The target was an endodeoxyribonuclease resolvase, an enzyme of the kind that cuts branched DNA. The site was a mostly helical surface with adjoining loops, where hydrophobic side chains lay among charged ones, and the binder was a nanobody. Nothing here was measured experimentally: all structures and effects on binding were computational predictions.

Target sequence, possibly one domain of the protein: MNRLVIAGTIPSVNHMYRNVYVKGRAIKVYSAKARKWFDEAVIQATEWRLQNKWQTSKDKVIVKIWFYYPNAIKRDTHNGLKILLDALEDARIYENDKTALPHVMDYVIDRRRPRVEIELERYE

Starting nanobody, numbered sequentially rather than by an antibody scheme: EVKLVESGGGLVQPGGSLRLSCAASGSILRFRIVGWYRQTPGKQRDLVADILRTGLSGYGDSVKGRFTISRDNTKNTVYLQMNSLKPEDTAVYYCYGATLLRRKYWGQGTQVTVSS

The two are predicted to dock like this:
């Protein structure tokens, strides 16, 4: 099974969310940058699911993750996990990210093609 | 601007068939992915079926083998043929599409009720 490749770089935590007010309550929503990344990620993951005939999982899925960053600026690799796992849920890799078991395997600098590469394994 | 309009929902007995249609007001070729989700009250929308522009399709586990998604690019329409319907297929069915410009469009939904 081919790796799932999501082009681009997950936004930093500082650029992940913005506040909007609905009926007097502040609700955090994705920033414009995060929403763009998220929408592209959902489409790319959905295409991968169909191309690889991946059946949506109701059970645990091991999510092995490699980050390819565009520069040598040090980043905490865990800061992008939630938005990534949410995108995989919306792409119907699994029904709910509560059963996703993320494993950050490595990070690499790749100035020409920043991306996230993912290997998916069913847990038994 | 593109709109998606569902039709073909209704009441049917268990074991029966329905064919849902989703007509795009513009060219369906603008969509990289088109498909169907369904929702029961109090639950999240579940994937039923989706299809790429290439014709490659996928199905939710509970409908595989019973439902068939297809597209007719000349009519700008996506179809969901639903056979061997069960009471658990009762839901509001939504057409959706994701375009080349990464915009998502949803229809307003059509009710399917499977009951004796």
């Amino acid at each position: 099974m081919n790796r799932l490749v999501i082009a681009g770089t997950i936004p930093s935590v500082n650029h992940m969310y913005r506040n909007v007010y609905v009926k007097g309550r502040a609700i955090k929503v994705y920033s414009a940058k995060a929403r763009k990344w998220f929408d592209e990620a959902v489409i790319q993951a959905t295409e991968w699911r169909l191309q690889n005939k991946w059946q949506t999982s109701k059970d645990k899925v091991i999510v092995k993750i490699w980050f390819y960053y565009p520069n040598a600026i040090k980043r905490d690799t865990h800061n992008g996990l939630k938005i990534l796992l949410d995108a995989l849920e919306d792409a119907r890799i699994y029904e709910n990210d509560k059963t996703a078991l993320p494993h950050v395997m490595d990070y690499v600098i790749d100035r020409r093609r920043p991306r996230v590469e993912i290997e998916l394994e069913r847990y038994e | 601007e593109v709109k998606l309009v569902e039709s073909g929902g209704g009441l049917v007995q268990p074991g029966g068939s329905l064919r849902l249609s989703c007509a795009a007001s513009g060219s369906i070729l603008r969509f990289r992915i088109v498909g169907w989700y369904r929702q029961t009250p109090g639950k999240q929308r579940d994937l039923v079926a989706d299809i790429l522009r290439t014709g490659l399709s996928g199905y939710g586990d509970s409908v595989k083998g019973r439902f068939t998604i297809s597209r007719d690019n000349t009519k700008n329409t996506v179809y969901l043929q639903m056979n061997s319907l069960k009471p658990e297929d009762t839901a509001v069915y939504y057409c959706y599409g994701a375009t080349l410009l990464r915009r998502k469009y949803w229809g307003q939904g059509t009710q399917v009720t499977v009951s004796s």

Each step mutated the template, meaning the best nanobody so far. The first changed Ile33 to Asn in CDR1 and Ser57 to Ala in CDR2. Ile33 had rested against target Ile43 and Thr46, while Ser57 had grazed target Leu50. With both mutations in place, the nanobody was predicted to bind better, and it became the template. Asn33 only brushed target Thr46 and Arg49, and Ala57 still grazed Leu50. The pose shifted, however: binder Arg32 met target Val42, binder Tyr37 hydrogen-bonded to target Arg92, and binder Asp46 formed a salt bridge with target Lys58. The gain probably came from this reseating, though neither mutation could be credited alone.

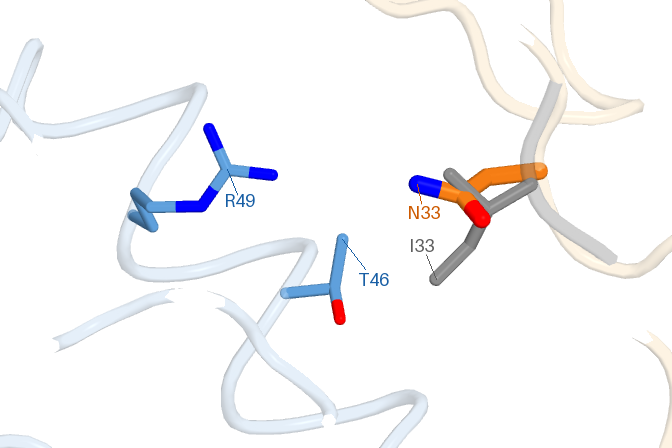
Ile33 to Asn near target Thr46 and Arg49, with the old binder laid onto the new pose (old side chain gray, new one orange, target residues blue). In every panel, a dashed line is a polar contact in that particular model; a bond that most other predictions lack is treated as absent in the text.

The second step changed Gly58 to Asn in CDR2, where the glycine had lightly touched target Leu50. Introducing it gave far looser predicted binding, and the template was kept. The variant could not be placed reliably on the target. A side chain here may have crowded the interface, or the backbone may have needed glycine's flexibility.

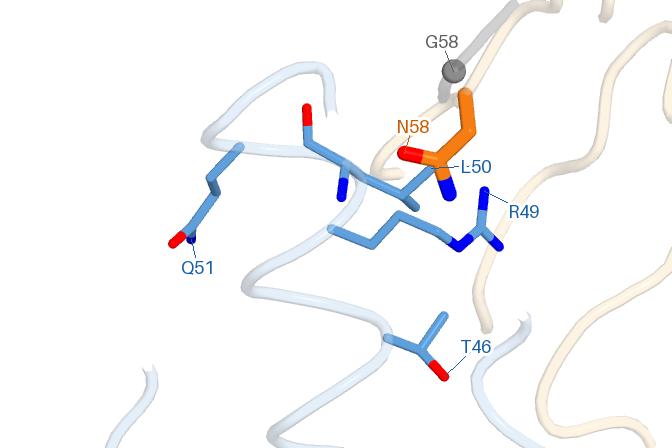
Gly58 to Asn, laid onto the earlier pose, with target Thr46, Arg49, Leu50 and Gln51.

Next came Arg32 to Val in CDR1 and Ala57 to Ile. The arginine had leaned on target Val42, and the alanine had just reached target Leu50. The computed call was far worse, so the pair was dropped. No dependable pose emerged. Valine may have been too short or isoleucine too bulky, but their effects could not be separated.

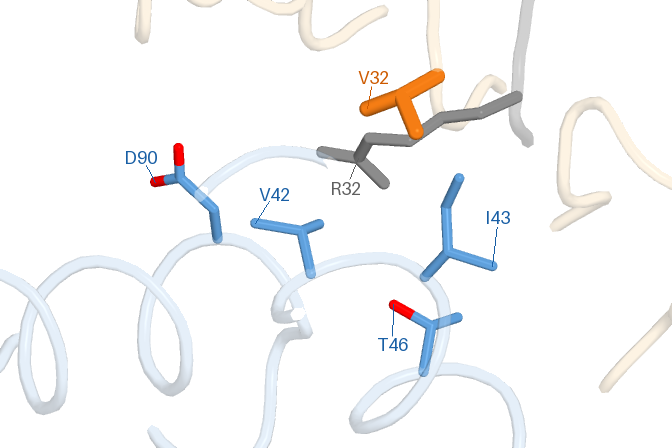
Arg32 to Val with target Val42, Ile43, Thr46 and Asp90.

The fourth step changed Leu101 to Ser in CDR3. The leucine had lain against target Arg35 and made a backbone hydrogen bond to target Asp39. With serine in place, the nanobody was expected to bind worse, and the template stood. Ser101 hardly reached Arg35 and lost the hydrogen bond. Binder Leu100 also left target Asp39, and binder Leu52 left target Glu47 and Leu50. New framework contacts with target Lys58 apparently did not compensate, and binder Lys64 came close to the like-charged target Lys53.

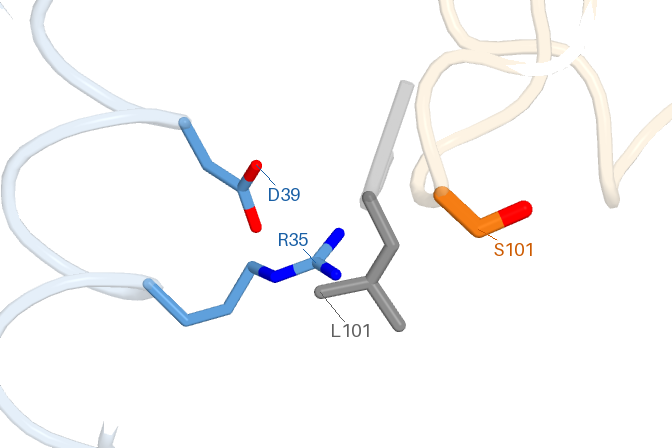
Leu101 to Ser with target Arg35 and Asp39.

The fifth step changed Leu56 to Val in CDR2, where the leucine had nestled against target Leu50 and Gln51. Once it was introduced, modelled binding was far looser, and the mutation was not kept. There was no trustworthy pose to inspect. Valine, being one carbon smaller, perhaps could not reach far enough to cover this patch.

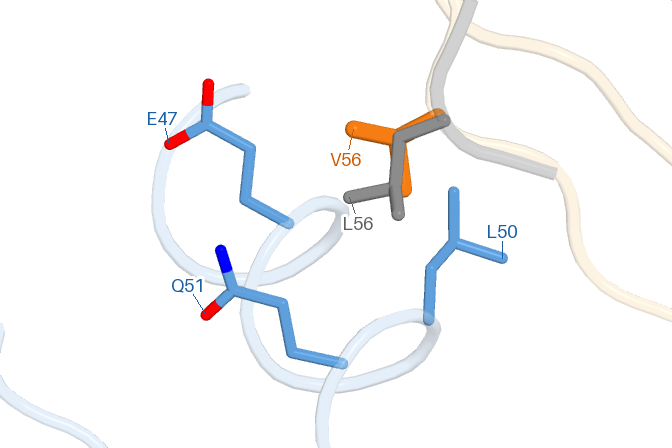
Leu56 to Val, laid onto the earlier pose, with target Glu47, Leu50 and Gln51.

The sixth step changed Arg32 to Tyr, replacing the side chain that lay on target Val42. The predicted call was better, and this variant became the template. Tyr32 covered both Val42 and the neighbouring target Ile43. A broad aromatic ring probably suited these hydrophobic helix residues better than a flexible, charged arginine did.

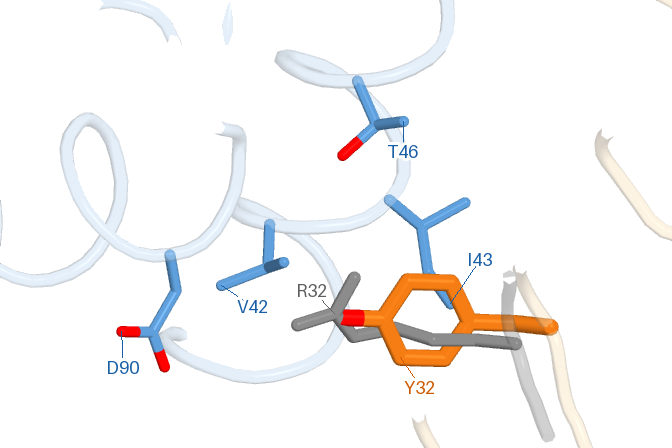
Arg32 to Tyr with target Val42, Ile43, Thr46 and Asp90.

The seventh step combined Thr99 to Gly with Leu101 to Ser in CDR3. Thr99 had made no lasting target contact, while Leu101 had touched target Arg35 and bonded through the backbone to target Asp39. With the pair in place, the nanobody was predicted to bind better, and both were carried forward. Gly99 made no lasting contact either, but this time Ser101 kept both of the leucine's interactions. Glycine may have let the loop settle in a way that accommodated serine. Tyr32 had also arrived since serine was first tried, so the difference could not be assigned to Gly99 alone.

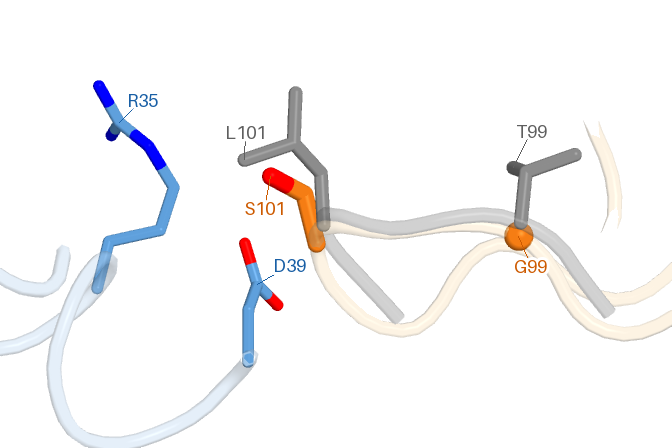
Leu101 to Ser and Thr99 to Gly with target Arg35 and Asp39.

The eighth step paired Tyr32 to Thr with Arg102 to Lys in CDR3. Tyr32 had covered target Val42 and Ile43. Arg102 had pressed against target Phe38 and Asp90 and formed salt bridges with target Asp86 and Asp90. Introducing the pair gave far looser computed binding, and the template was retained. Thr32 kept the tyrosine's partners, but Lys102 lost both bridges and lay on target Tyr30. The pose shifted, taking binder Leu52 off target Leu50 and binder Leu56 off target Gln51. Lysine probably could not span two carboxylates as arginine's guanidinium group had, although losing the ring at position 32 may also have mattered.

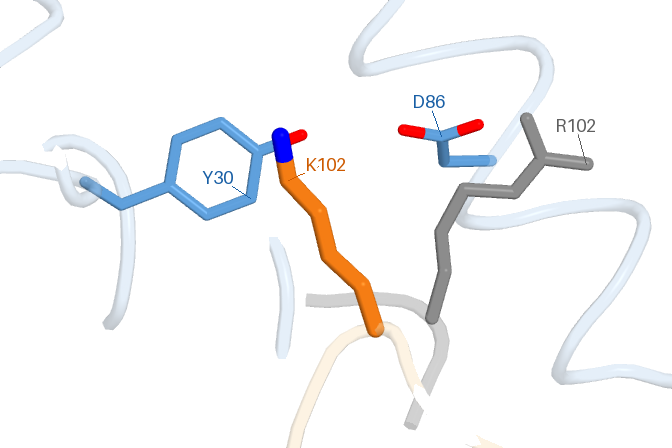
Arg102 to Lys with target Tyr30 and Asp86, the old binder laid onto the new pose.

Ser101 to Asn followed, at the residue touching target Arg35 and Asp39. The computed call was no real difference, so serine stayed. Asn101 preserved both the Arg35 contact and the backbone hydrogen bond to Asp39, which suggested that this template did not depend on serine's hydroxyl.

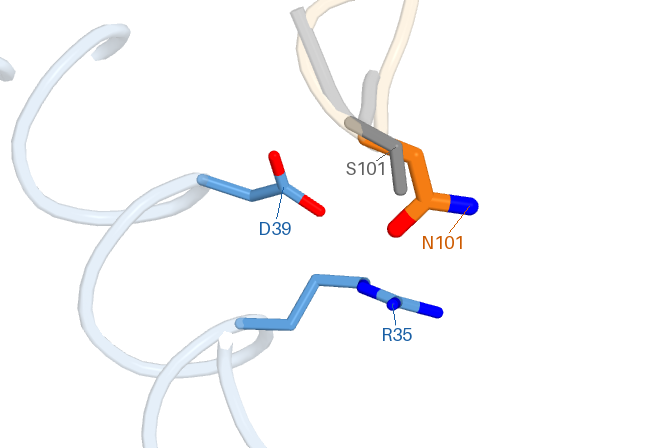
Ser101 to Asn with target Arg35 and Asp39.

The tenth step changed Leu56 to Ile, where leucine had sat against target Leu50 and Gln51. With isoleucine in place, the nanobody was expected to bind about the same, and the template was unchanged. Ile56 held both contacts and added target Glu47. Since isoleucine shares valine's branching but leucine's size, size seemed the likelier requirement here.

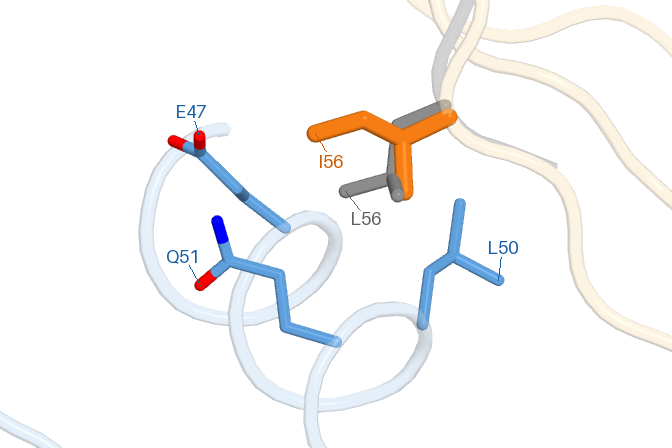
Leu56 to Ile with target Glu47, Leu50 and Gln51.

The eleventh step made Tyr59 to Thr in CDR2 and Leu100 to Asn in CDR3. Tyr59 had formed a backbone hydrogen bond to target Gln55, and Leu100 had rested on target Asp39. When both were introduced, predicted binding held roughly steady, and neither was adopted. Thr59 only skimmed Gln55, while Asn100 stayed against Asp39. The bond at position 59 thus appeared dispensable, as did a hydrophobic side chain at position 100.

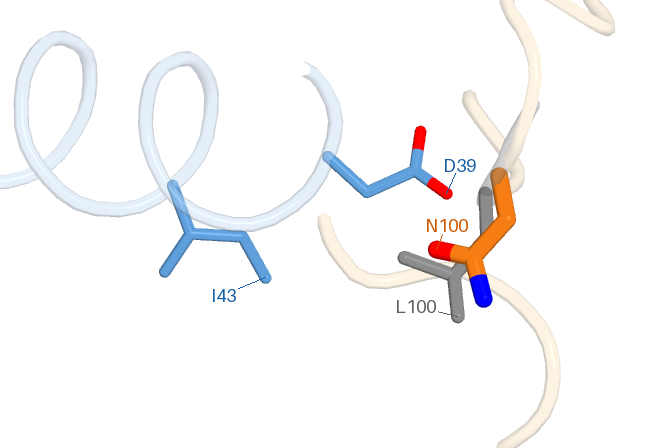
Leu100 to Asn with target Asp39 and Ile43.

The twelfth step joined Ile28 to Leu in CDR1 with Ser101 to Gly. Ile28 had no persistent target contact, and Ser101 had engaged target Arg35 and Asp39. The modelled call was about the same, leaving the template as it was. Leu28 likewise found no partner. Gly101 gave up Arg35 but kept the bond to Asp39, presumably because a backbone bond needs no side chain.

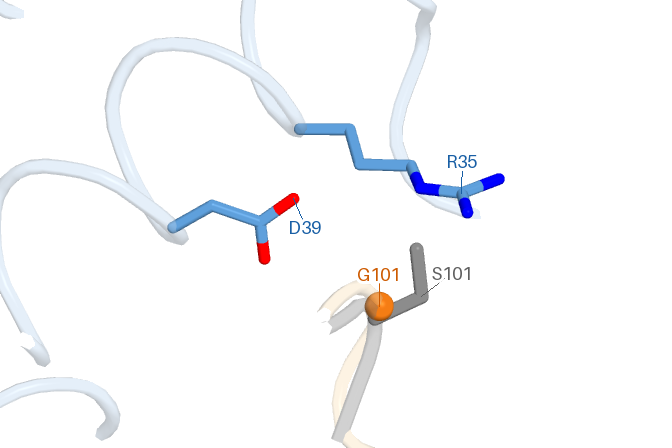
Ser101 to Gly with target Arg35 and Asp39.

Ile28 to Leu was then tried with Ala57 to Ser. Ile28 had lain outside the interface, and Ala57 had grazed target Leu50. With these in place, the nanobody was predicted to bind much as before, and the template stood. Leu28 and Ser57 reproduced the old contact pattern. Restoring the original serine at little apparent cost hinted that Asn33 had mattered more in the first step.

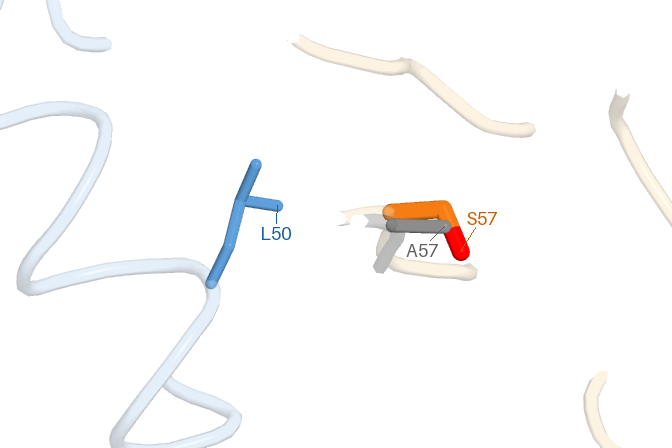
Ala57 to Ser with target Leu50.

The fourteenth step combined Ser101 to Gly with Arg103 to Lys in CDR3. The serine had contacted target Arg35 and Asp39, while the arginine had no regular partner on the target. Introducing them left computed binding essentially steady, and neither was kept. Gly101 again retained only the backbone bond to Asp39, and Lys103 remained unengaged. This arginine-to-lysine exchange was probably tolerated because there was no salt bridge with the target to lose.

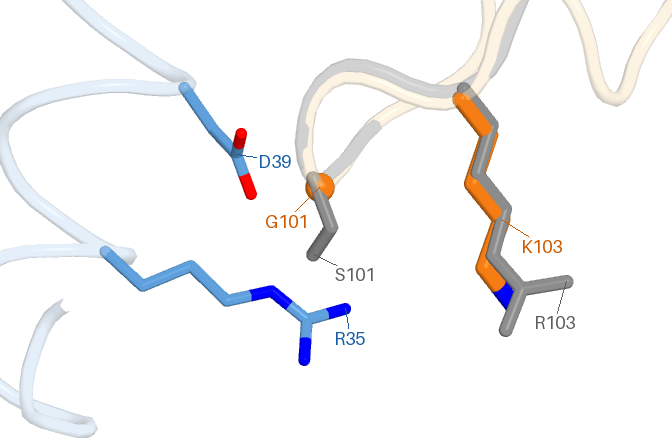
Ser101 to Gly and Arg103 to Lys with target Arg35 and Asp39.

The fifteenth step changed Lys104 to Arg in CDR3, where the lysine had only just reached target Asp90. The predicted call was no appreciable difference, so lysine stayed. Arg104 formed a salt bridge with Asp90, and the contacts did not explain why this brought no gain. Binder Arg102 may already have satisfied that charge.

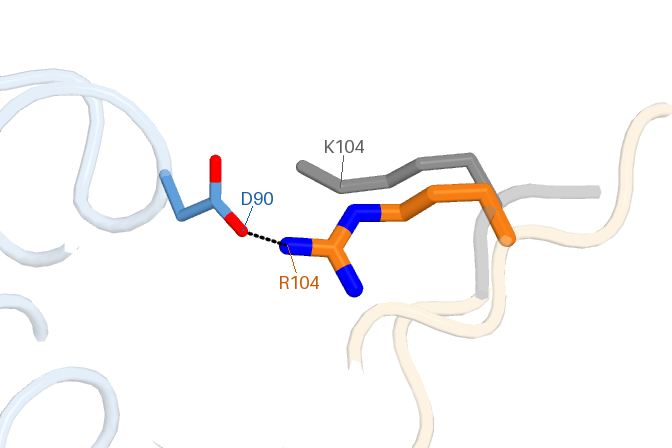
Lys104 to Arg with target Asp90.

The sixteenth step made Asp50 to Ser and Tyr59 to Ser in CDR2. Asp50 had formed a salt bridge with target Arg49, and Tyr59 had its backbone bond to target Gln55. With both serines in place, the nanobody was expected to bind far worse, and the template was retained. No reliable binding pose was found. Because threonine had been tolerated at position 59, removal of the charge facing Arg49 was the likelier cause, though it was never tested alone.

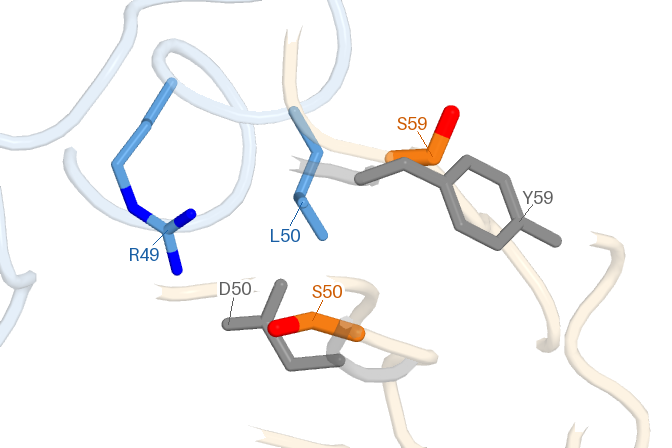
Asp50 to Ser and Tyr59 to Ser with target Arg49 and Leu50.

The seventeenth step paired Gly58 to Asp with Arg102 to Leu. Gly58 had brushed target Leu50, and Arg102 had held target Phe38, Asp86 and Asp90. Introducing the pair gave far looser predicted binding, and it was discarded. In a shifted pose, Asp58 lay against Leu50 and bridged to target Arg49, while binder Asp50 switched from Arg49 to target Arg92. Leu102 moved to target Tyr30, and binder Asp46 lost target Lys58. Leucine could not replace the arginine's salt bridges, and Asp58 may have displaced Asp50 from its partner, so either mutation could have contributed.

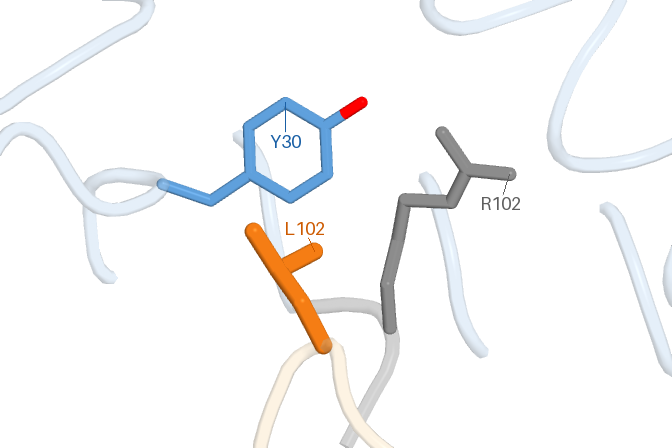
Arg102 to Leu with target Tyr30, the old binder laid onto the new pose.

The best design overall was the template from the seventh step, carrying Arg32 to Tyr, Ile33 to Asn, Ser57 to Ala, Thr99 to Gly and Leu101 to Ser. It was predicted to bind far better than the starting nanobody, and its interface was modelled with confidence.

Final sequence: EVKLVESGGGLVQPGGSLRLSCAASGSILRFYNVGWYRQTPGKQRDLVADILRTGLAGYGDSVKGRFTISRDNTKNTVYLQMNSLKPEDTAVYYCYGAGLSRRKYWGQGTQVTVSS

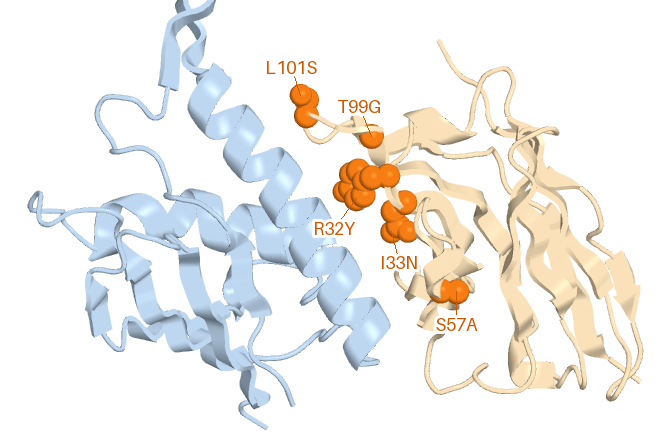
The whole final complex, with the target pale blue, the binder pale orange and the side chains that differ from the start as orange spheres.

Taken together, the predictions favored a binder that covered the target's hydrophobic helix residues and matched the charges around them. The main charged anchors appeared to be binder Arg102, facing target Asp86 and Asp90 beside Phe38, and binder Asp50, facing target Arg49. For cover, they favored tyrosine at binder position 32 over target Val42 and Ile43, and a leucine-sized hydrophobic residue at position 56, which joined binder Leu52 around target Leu50. The framework added contacts that were never tested by mutation: Tyr37 and Leu47 with target Arg92, Asp46 with target Lys58, and Asp61 with target Gln55.

Elsewhere in the binder, the predictions favored Asn33 alongside a small residue at 57, and glycine at 58. With Tyr32 and Gly99 present, position 101 accepted serine, asparagine or glycine, each keeping the backbone bond to target Asp39. The changes tried at 28, 100, 103 and 104 made little predicted difference. The things to avoid were shrinking Leu56, adding a side chain at 58 and, on the evidence of paired mutations only, replacing Arg102 even with lysine, removing the charge of Asp50, or combining a small residue at 32 with a bulky one at 57.